The target is a bacterial ADP-ribose diphosphatase.

Target sequence: MAKLKKPEILATNTVAQSKLFTIESLDLRFSNGEERTYERMKPSGRHAVLIVPVTKQGDLLMVREYAAGTDRYELGFPKGLIDPGESAEQAAQRELKEEIGFGANSMVALKEVVLAPSYFSSGMTLFIAQELYPETLQGDEPEPLQLVRWPLLQADDLLTHLDFSEARSITALMLAQRYLAQVAK

Starting nanobody binder: QWQLVESGGGLVQAGGSLRLSCTASGFTVSTEDLGWYRQTAGNEREWVALIFESGSAKYADSVKGRFTISRDNAKNTVYLQMNSLKPEDTAVYYCTADFAGGLDPDDRLYWGQGTPVTVSS

Computed backbone of the complex, before any changes:
Amino acid sequence: MAKLKKPEILATNTVAQSKLFTIESLDLRFSNGEERTYERMKPSGRHAVLIVPVTKQGDLLMVREYAAGTDRYELGFPKGLIDPGESAEQAAQRELKEEIGFGANSMVALKEVVLAPSYFSSGMTLFIAQELYPETLQGDEPEPLQLVRWPLLQADDLLTHLDFSEARSITALMLAQRYLAQVAK
Amino acid sequence: QWQLVESGGGLVQAGGSLRLSCTASGFTVSTEDLGWYRQTAGNEREWVALIFESGSAKYADSVKGRFTISRDNAKNTVYLQMNSLKPEDTAVYYCTADFAGGLDPDDRLYWGQGTPVTVSS
Repeated sequence: MAKLKKPEILATNTVAQSKLFTIESLDLRFSNGEERTYERMKPSGRHAVLIVPVTKQGDLLMVREYAAGTDRYELGFPKGLIDPGESAEQAAQRELKEEIGFGANSMVALKEVVLAPSYFSSGMTLFIAQELYPETLQGDEPEPLQLVRWPLLQADDLLTHLDFSEARSITALMLAQRYLAQVAK
Repeated sequence: QWQLVESGGGLVQAGGSLRLSCTASGFTVSTEDLGWYRQTAGNEREWVALIFESGSAKYADSVKGRFTISRDNAKNTVYLQMNSLKPEDTAVYYCTADFAGGLDPDDRLYWGQGTPVTVSS
């Protein structure tokens, strides 16, 4: 089995910049001597969390939030960036309290995922949250998020729902279902 | 059908103690998450305490250190021991299995009818 070698980065240049986004070009030399120029979003270093909250009654607690990229309200799960000095679990607890008004006595990491590794290094840790208790923190959303309860037994309807389209949310749901099936044994 | 019945409320002096009971029928308390809300006239229900199926407990900040939730599986009952009572603890106390907050508070399957507690100064 051949051992993979990363290409050498010969140069990095900024090719476009806005207030929120920076695009870099990378001049690369692969181990076979081939040279290419790739583009990527400049790595930010900030990681995110996404939380699948499950009630004792077997309901998912979801939110509808405006997404500028799709210009619509997406049905999804609580999520947000990790603040400086926070662990991923601390950020997950904070985001859960801010967005749906609950803490969780059980917060289990399911997987780290990446959004679009070809050009965007944004990472996210997916959690399942159980043993929910009321606790609210003030969030900074421009409008109140709409809370949606969805029975886990009706997850097949959710998977076909037109408003539920974000790949990381779909992955999180499926991983949460697998987790719950394994611990029920 | 599931049913929850609260009892043990009454009049008590500030600094005193009272124990509330929540007896379940149609299900086993040890397999559920159960707890207490309270309500004063003209205000929304306020969460008080919760005991999870796992046996761990959580409390609102206003009652931590003074209130203790427990259960007695033989009697199918959950208790709220209230110590060092203050006048601001005066409320109607409700037992509930709905801690995700989406179920109808008038649904008798998930909420009791309440037991009044008055703490005089």

Every structure and every change in binding described here is predicted, not measured.

## Trial 1

How would you rate the binder swaps Asp33 to Asn and Leu103 to Ile: do they help, hurt or make no difference?

Result: They hurt predicted binding badly, so the starting design remains the baseline, the best design so far. Binder Asp33 rests against target Lys56, while binder Leu103 has no lasting contact. The variant cannot be placed reliably. Losing the negative charge beside the lysine may matter, but neither swap is tested alone.

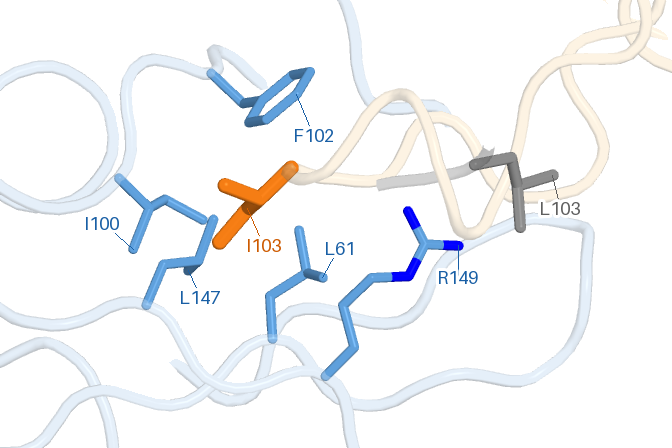
Leu103 to Ile, overlaid on the baseline pose near target Leu147 and Arg149, with the old side chain gray, the new one orange and target residues blue. These views use one predicted model apiece and draw its polar contacts as dashes; some don't hold up in repeat predictions, and the text doesn't count them.

## Trial 2

What do you predict for complex formation with Thr31 to Glu and Ser56 to His?

Result: It is predicted to be strongly disfavoured, and the baseline stays. The backbone of binder Thr31 hydrogen-bonds to target Lys56, and binder Ser56 bonds to target Asn105. Larger side chains may crowd these sites, though the variant's position is too uncertain to tell.

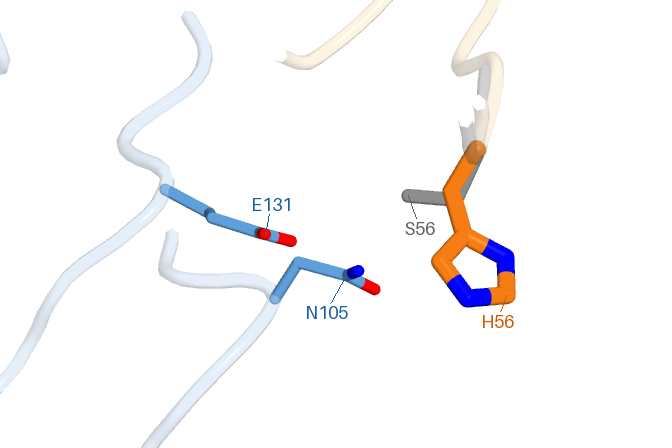
Ser56 to His, overlaid on the baseline pose beside target Asn105 and Glu131.

## Trial 3

What happens to affinity when Ala100 to Gln and Gly102 to Pro enter the binder's CDR3 loop?

Result: Predicted affinity falls, and neither swap is kept. Binder Ala100 sits against target Thr55, whereas binder Gly102 has no consistent partner. No dependable pose emerges. Glutamine's bulk or proline's rigid backbone could disturb the loop.

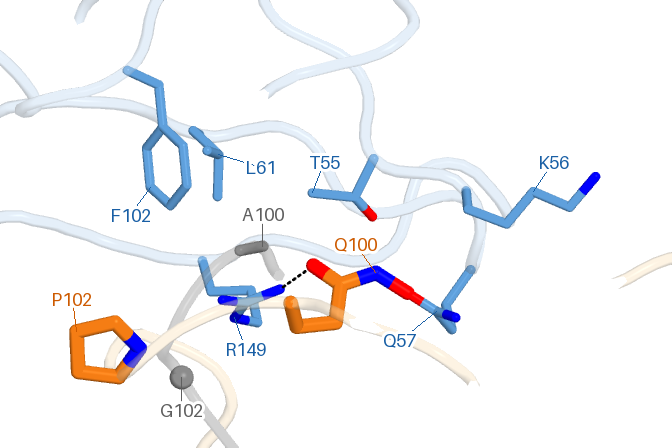
Ala100 to Gln and Gly102 to Pro, near target Thr55, Leu61 and Phe102.

## Trial 4

Judge the variant with Ser54 to Arg and Asp98 to Tyr: does binding drop?

Result: Yes, predicted binding drops steeply, and the baseline stands. Binder Ser54 grazes target Glu131, and binder Asp98 forms a salt bridge with target Arg149. Tyrosine cannot form that bridge and both swaps add bulk, but without a trustworthy pose the cause stays open.

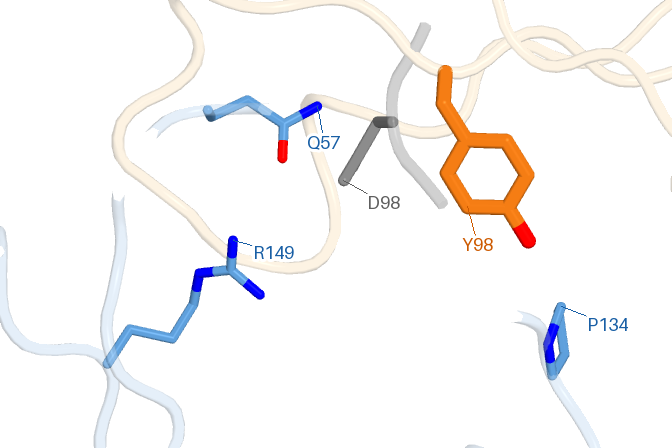
Asp98 to Tyr, with target Gln57, Pro134 and Arg149.

## Trial 5

Hypothetically, would Phe52 to Val and Gly102 to Leu make binding worse or better?

Result: Far worse, by prediction, so both are discarded. Binder Phe52 in CDR2 lies across target Asn105, Glu131, Leu132 and Tyr133. The variant has no clear placement. Valine is probably too small to cover that patch, although leucine at the previously unengaged binder position 102 could contribute.

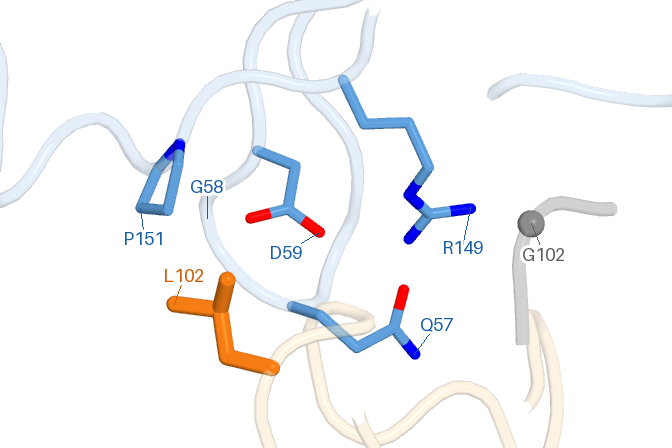
Gly102 to Leu, overlaid on the baseline pose near target Gln57, Asp59 and Arg149.

## Trial 6

How would you rate Gly102 to Ile: does it help, hurt or make no difference?

Result: It helps predicted binding and joins the baseline. Where glycine had no steady partner, isoleucine meets target Phe102. This hydrophobic contact seems to outweigh three losses: binder Glu53 stops packing against target Lys56, binder Ala100 leaves target Thr55, and binder Asp98 loses its bridge to target Arg149.

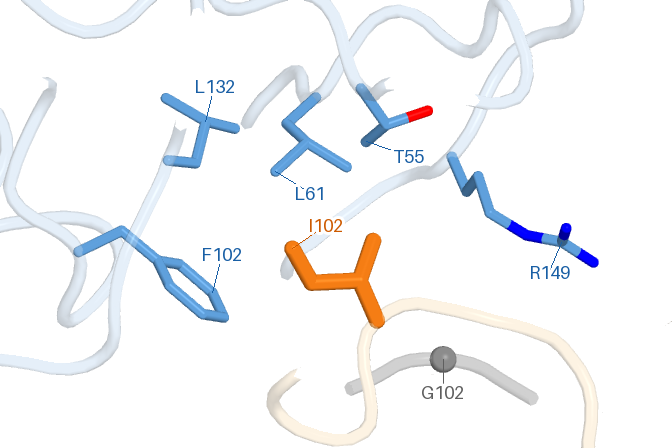
Gly102 to Ile, with target Leu61, Phe102 and Leu132.

## Trial 7

What do you predict for complex formation with Lys58 to Arg and Phe99 to Ile?

Result: It is predicted to be favoured, and both swaps carry forward. Binder Arg58 keeps lysine's contact with target Tyr133 and now hydrogen-bonds to target Asn105. The smaller binder Ile99 keeps target Pro134 but releases Tyr133. Elsewhere, the bridge to target Arg149 returns and contacts form with target Gln57 and Leu61, while binder Thr31, Ser54 and Ser56 lose hydrogen bonds. Neither swap can be credited alone.

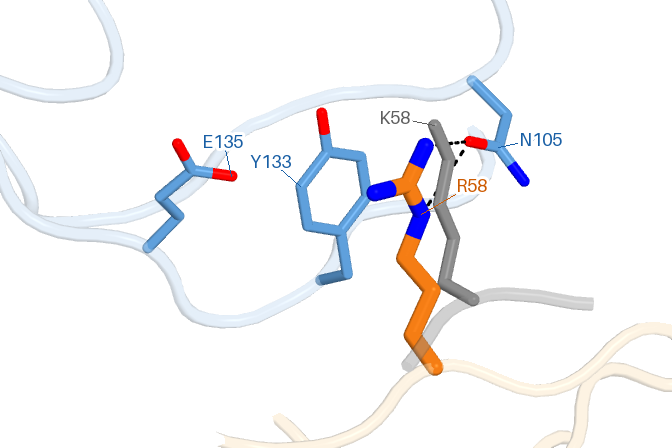
Lys58 to Arg, with target Asn105, Tyr133 and Glu135.

## Trial 8

What happens to affinity when Asp98 to Ile and Ala100 to Asp are introduced?

Result: Predicted affinity rises, giving a new baseline with a shifted pose. Binder residue 98 trades target Gln57 and Arg149 for the rings of target Tyr133 and Pro134, plausible partners for isoleucine. Binder residue 100 leaves target Leu61 to nestle among target Thr55, Lys56, Phe102 and Leu132, hydrogen-bonding to the lysine's backbone.

Binder Asp33 also gains a salt bridge to that lysine, while some contacts go, including binder Phe52's with target Leu132. Together, the swaps seem to match hydrophobic and acidic groups to more suitable surroundings.

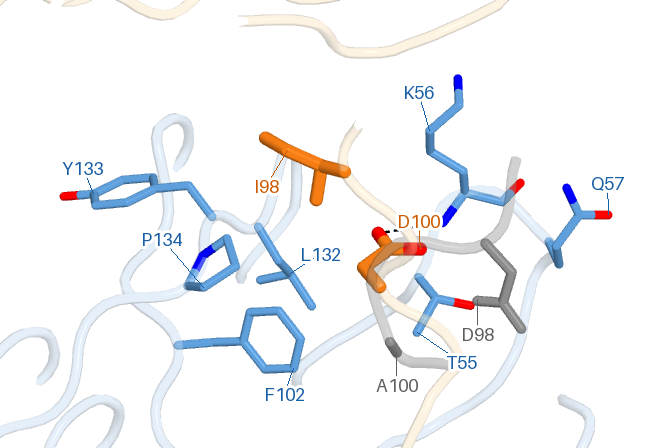
Asp98 to Ile and Ala100 to Asp, with target Thr55, Lys56, Tyr133 and Pro134.

## Trial 9

Judge the Arg58 to Lys variant: does binding drop?

Result: No, predicted binding climbs, and lysine returns to the baseline. Binder Arg58 hydrogen-bonds to target Asn105 and Tyr133 and leans on the tyrosine; lysine keeps only the packing. The contacts do not explain the gain, a reminder that more hydrogen bonds need not mean a better design.

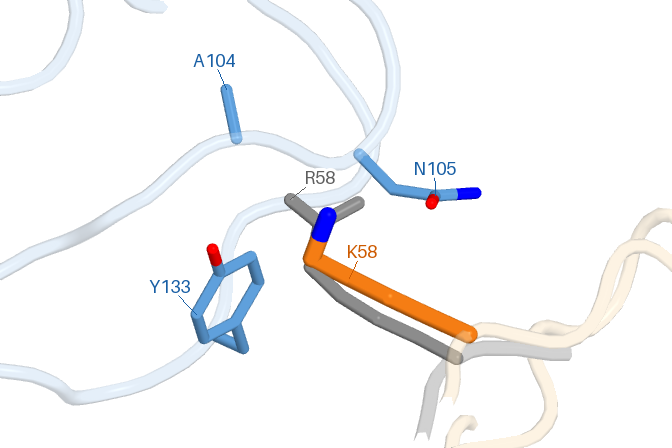
Arg58 to Lys, with target Ala104, Asn105 and Tyr133.

## Trial 10

Hypothetically, would Ile98 to Leu make binding worse or better?

Result: It is predicted to be much worse, so isoleucine stays. Leucine loses hold of target Tyr133 and Pro134, and the binder shifts, breaking its Asp33 bridge to target Lys56 and its Trp47 hydrogen bond to target Glu135. The two side chains are equal in size, so where they branch probably matters.

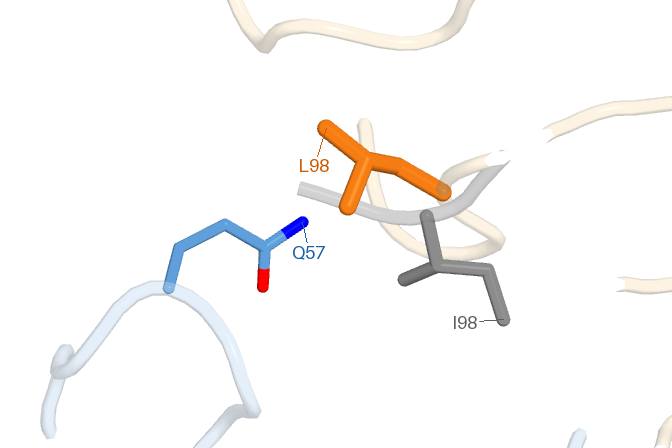
Ile98 to Leu near target Gln57, with the old binder overlaid on the new pose.

## Trial 11

How would you rate Asp33 to Asn with Phe52 to Ser: does the pair help, hurt or make no difference?

Result: It hurts predicted binding severely and is dropped. Asparagine removes the charge paired with target Lys56, and serine removes the ring covering target Asn105, Glu131 and Tyr133. Either loss could explain why the variant finds no convincing pose.

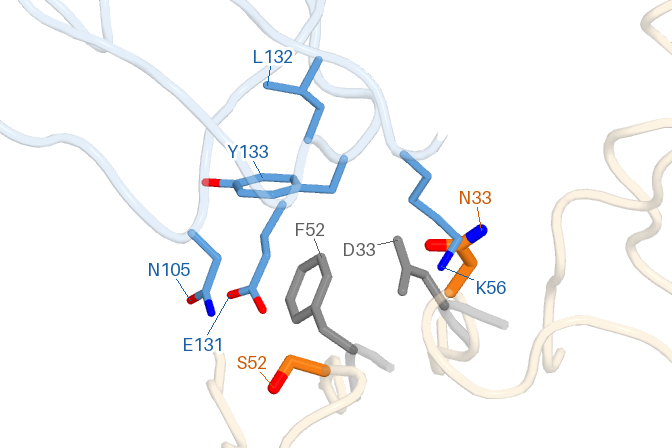
Asp33 to Asn and Phe52 to Ser, overlaid on the baseline pose near target Lys56, Asn105 and Tyr133.

## Trial 12

What do you predict for complex formation with Leu103 to Ile and Arg108 to Lys?

Result: It is predicted to be heavily disfavoured, leaving the baseline unchanged. Binder residue 103 keeps target Arg149 but loses Leu147. Binder Arg108 hydrogen-bonds to the backbones of target Ile100 and Gly101; lysine, lacking arginine's forked tip, bonds only to the glycine, though it also touches target Pro134. The binder's Asp33 salt bridge goes too. Even conservative swaps can apparently spoil a close fit.

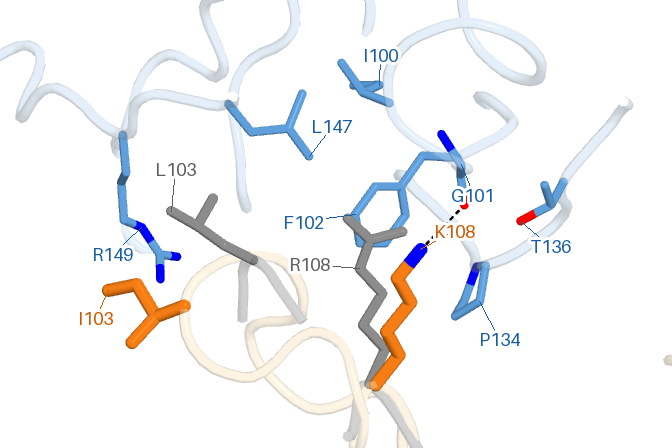
Leu103 to Ile and Arg108 to Lys, with target Ile100, Gly101, Leu147 and Arg149.

## Trial 13

What happens to affinity when Asp33 to Trp is introduced?

Result: Predicted affinity falls sharply, so aspartate stays. A large neutral ring replaces the small acid paired with target Lys56, and the binder's placement becomes uncertain. Crowding may contribute, but lost charge would also fit both variants carrying asparagine here.

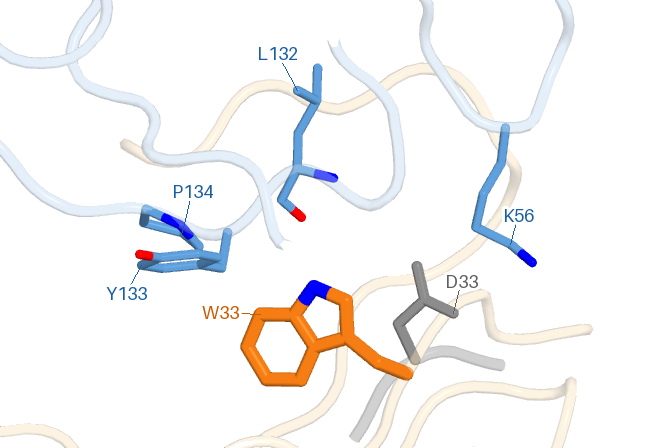
Asp33 to Trp, overlaid on the baseline pose near target Lys56 and Tyr133.

## Trial 14

Judge the Asp100 to Asn variant: does binding drop?

Result: Yes, predicted binding drops, and the baseline holds. Asparagine still touches target Thr55 and Lys56 but no longer packs against target Phe102 or Leu132. Its hydrogen bond goes to the leucine's backbone instead of the lysine's, and binder Asp33 stops packing against that lysine. With size nearly unchanged, charge or hydrogen-bonding pattern is the likely cause.

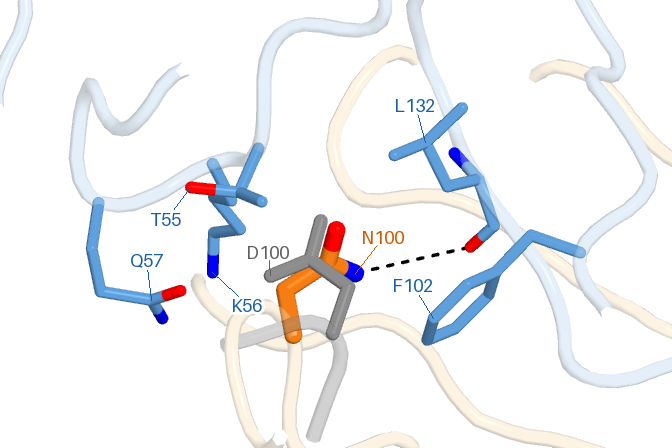
Asp100 to Asn, with target Thr55, Lys56, Phe102 and Leu132.

## Trial 15

Hypothetically, would Ala57 to Thr and Ile102 to Gly make binding worse or better?

Result: Better, by prediction, and both enter the baseline. Binder Thr57 brushes target Asn105, where alanine had no steady contact. Binder Ile102 by now only skims target Phe102, as does glycine, so its earlier benefit may have faded as the pose changed. The binder's Asp33 salt bridge and Ser56 hydrogen bond are lost, and the contacts leave the improvement unexplained.

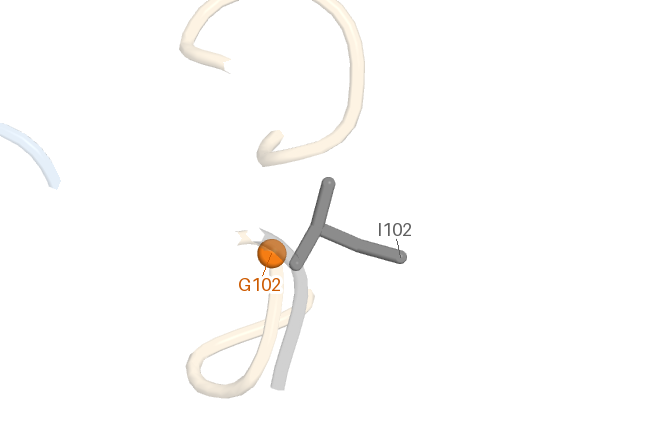
Ile102 to Gly, with no target residue near enough to be drawn.

## Trial 16

How would you rate Phe52 to His with Ser56 to Lys: does the pair help, hurt or make no difference?

Result: It hurts predicted binding greatly and is not kept. Binder Phe52 covers target Asn105, Glu131 and Tyr133, and binder Ser56 lightly touches the first two. The variant cannot be positioned with confidence. Histidine may be too polar to replace phenylalanine, or the long lysine may interfere.

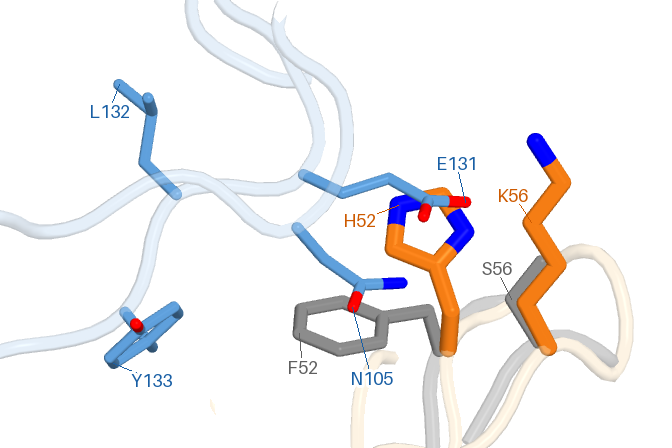
Phe52 to His and Ser56 to Lys, overlaid on the baseline pose near target Asn105, Glu131 and Tyr133.

## What the predictions favour

The best design is the baseline from Trial 15, confidently modelled and predicted to bind far better than the start. It carries Ala57 to Thr, Asp98 to Ile, Phe99 to Ile and Ala100 to Asp.

Final sequence: QWQLVESGGGLVQAGGSLRLSCTASGFTVSTEDLGWYRQTAGNEREWVALIFESGSTKYADSVKGRFTISRDNAKNTVYLQMNSLKPEDTAVYYCTAIIDGGLDPDDRLYWGQGTPVTVSS

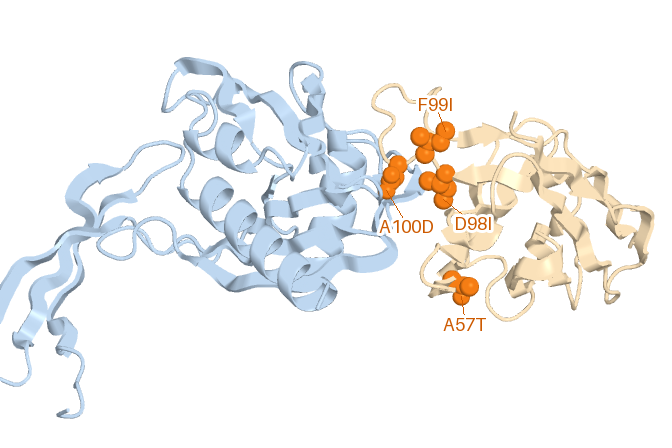
The final complex, with the target pale blue, the binder pale orange and side chains that differ from the start as orange spheres.

The predictions favour small acids at binder positions 33 and 100, around target Lys56. Against target Tyr133 and its neighbours, they favour the binder's aromatic Phe52, beta-branched Ile98 and, in this pose, Lys58 over arginine. They also favour keeping binder Leu103 beside target Arg149 and binder Arg108 on the backbone of target Ile100 and Gly101. The evidence for binder positions 52, 103 and 108 comes only from paired swaps, and the value of isoleucine at 102 appears to depend on context.

The changes to avoid in the binder are neutralising either acid, making position 52 smaller or more polar, and treating leucine and isoleucine as interchangeable.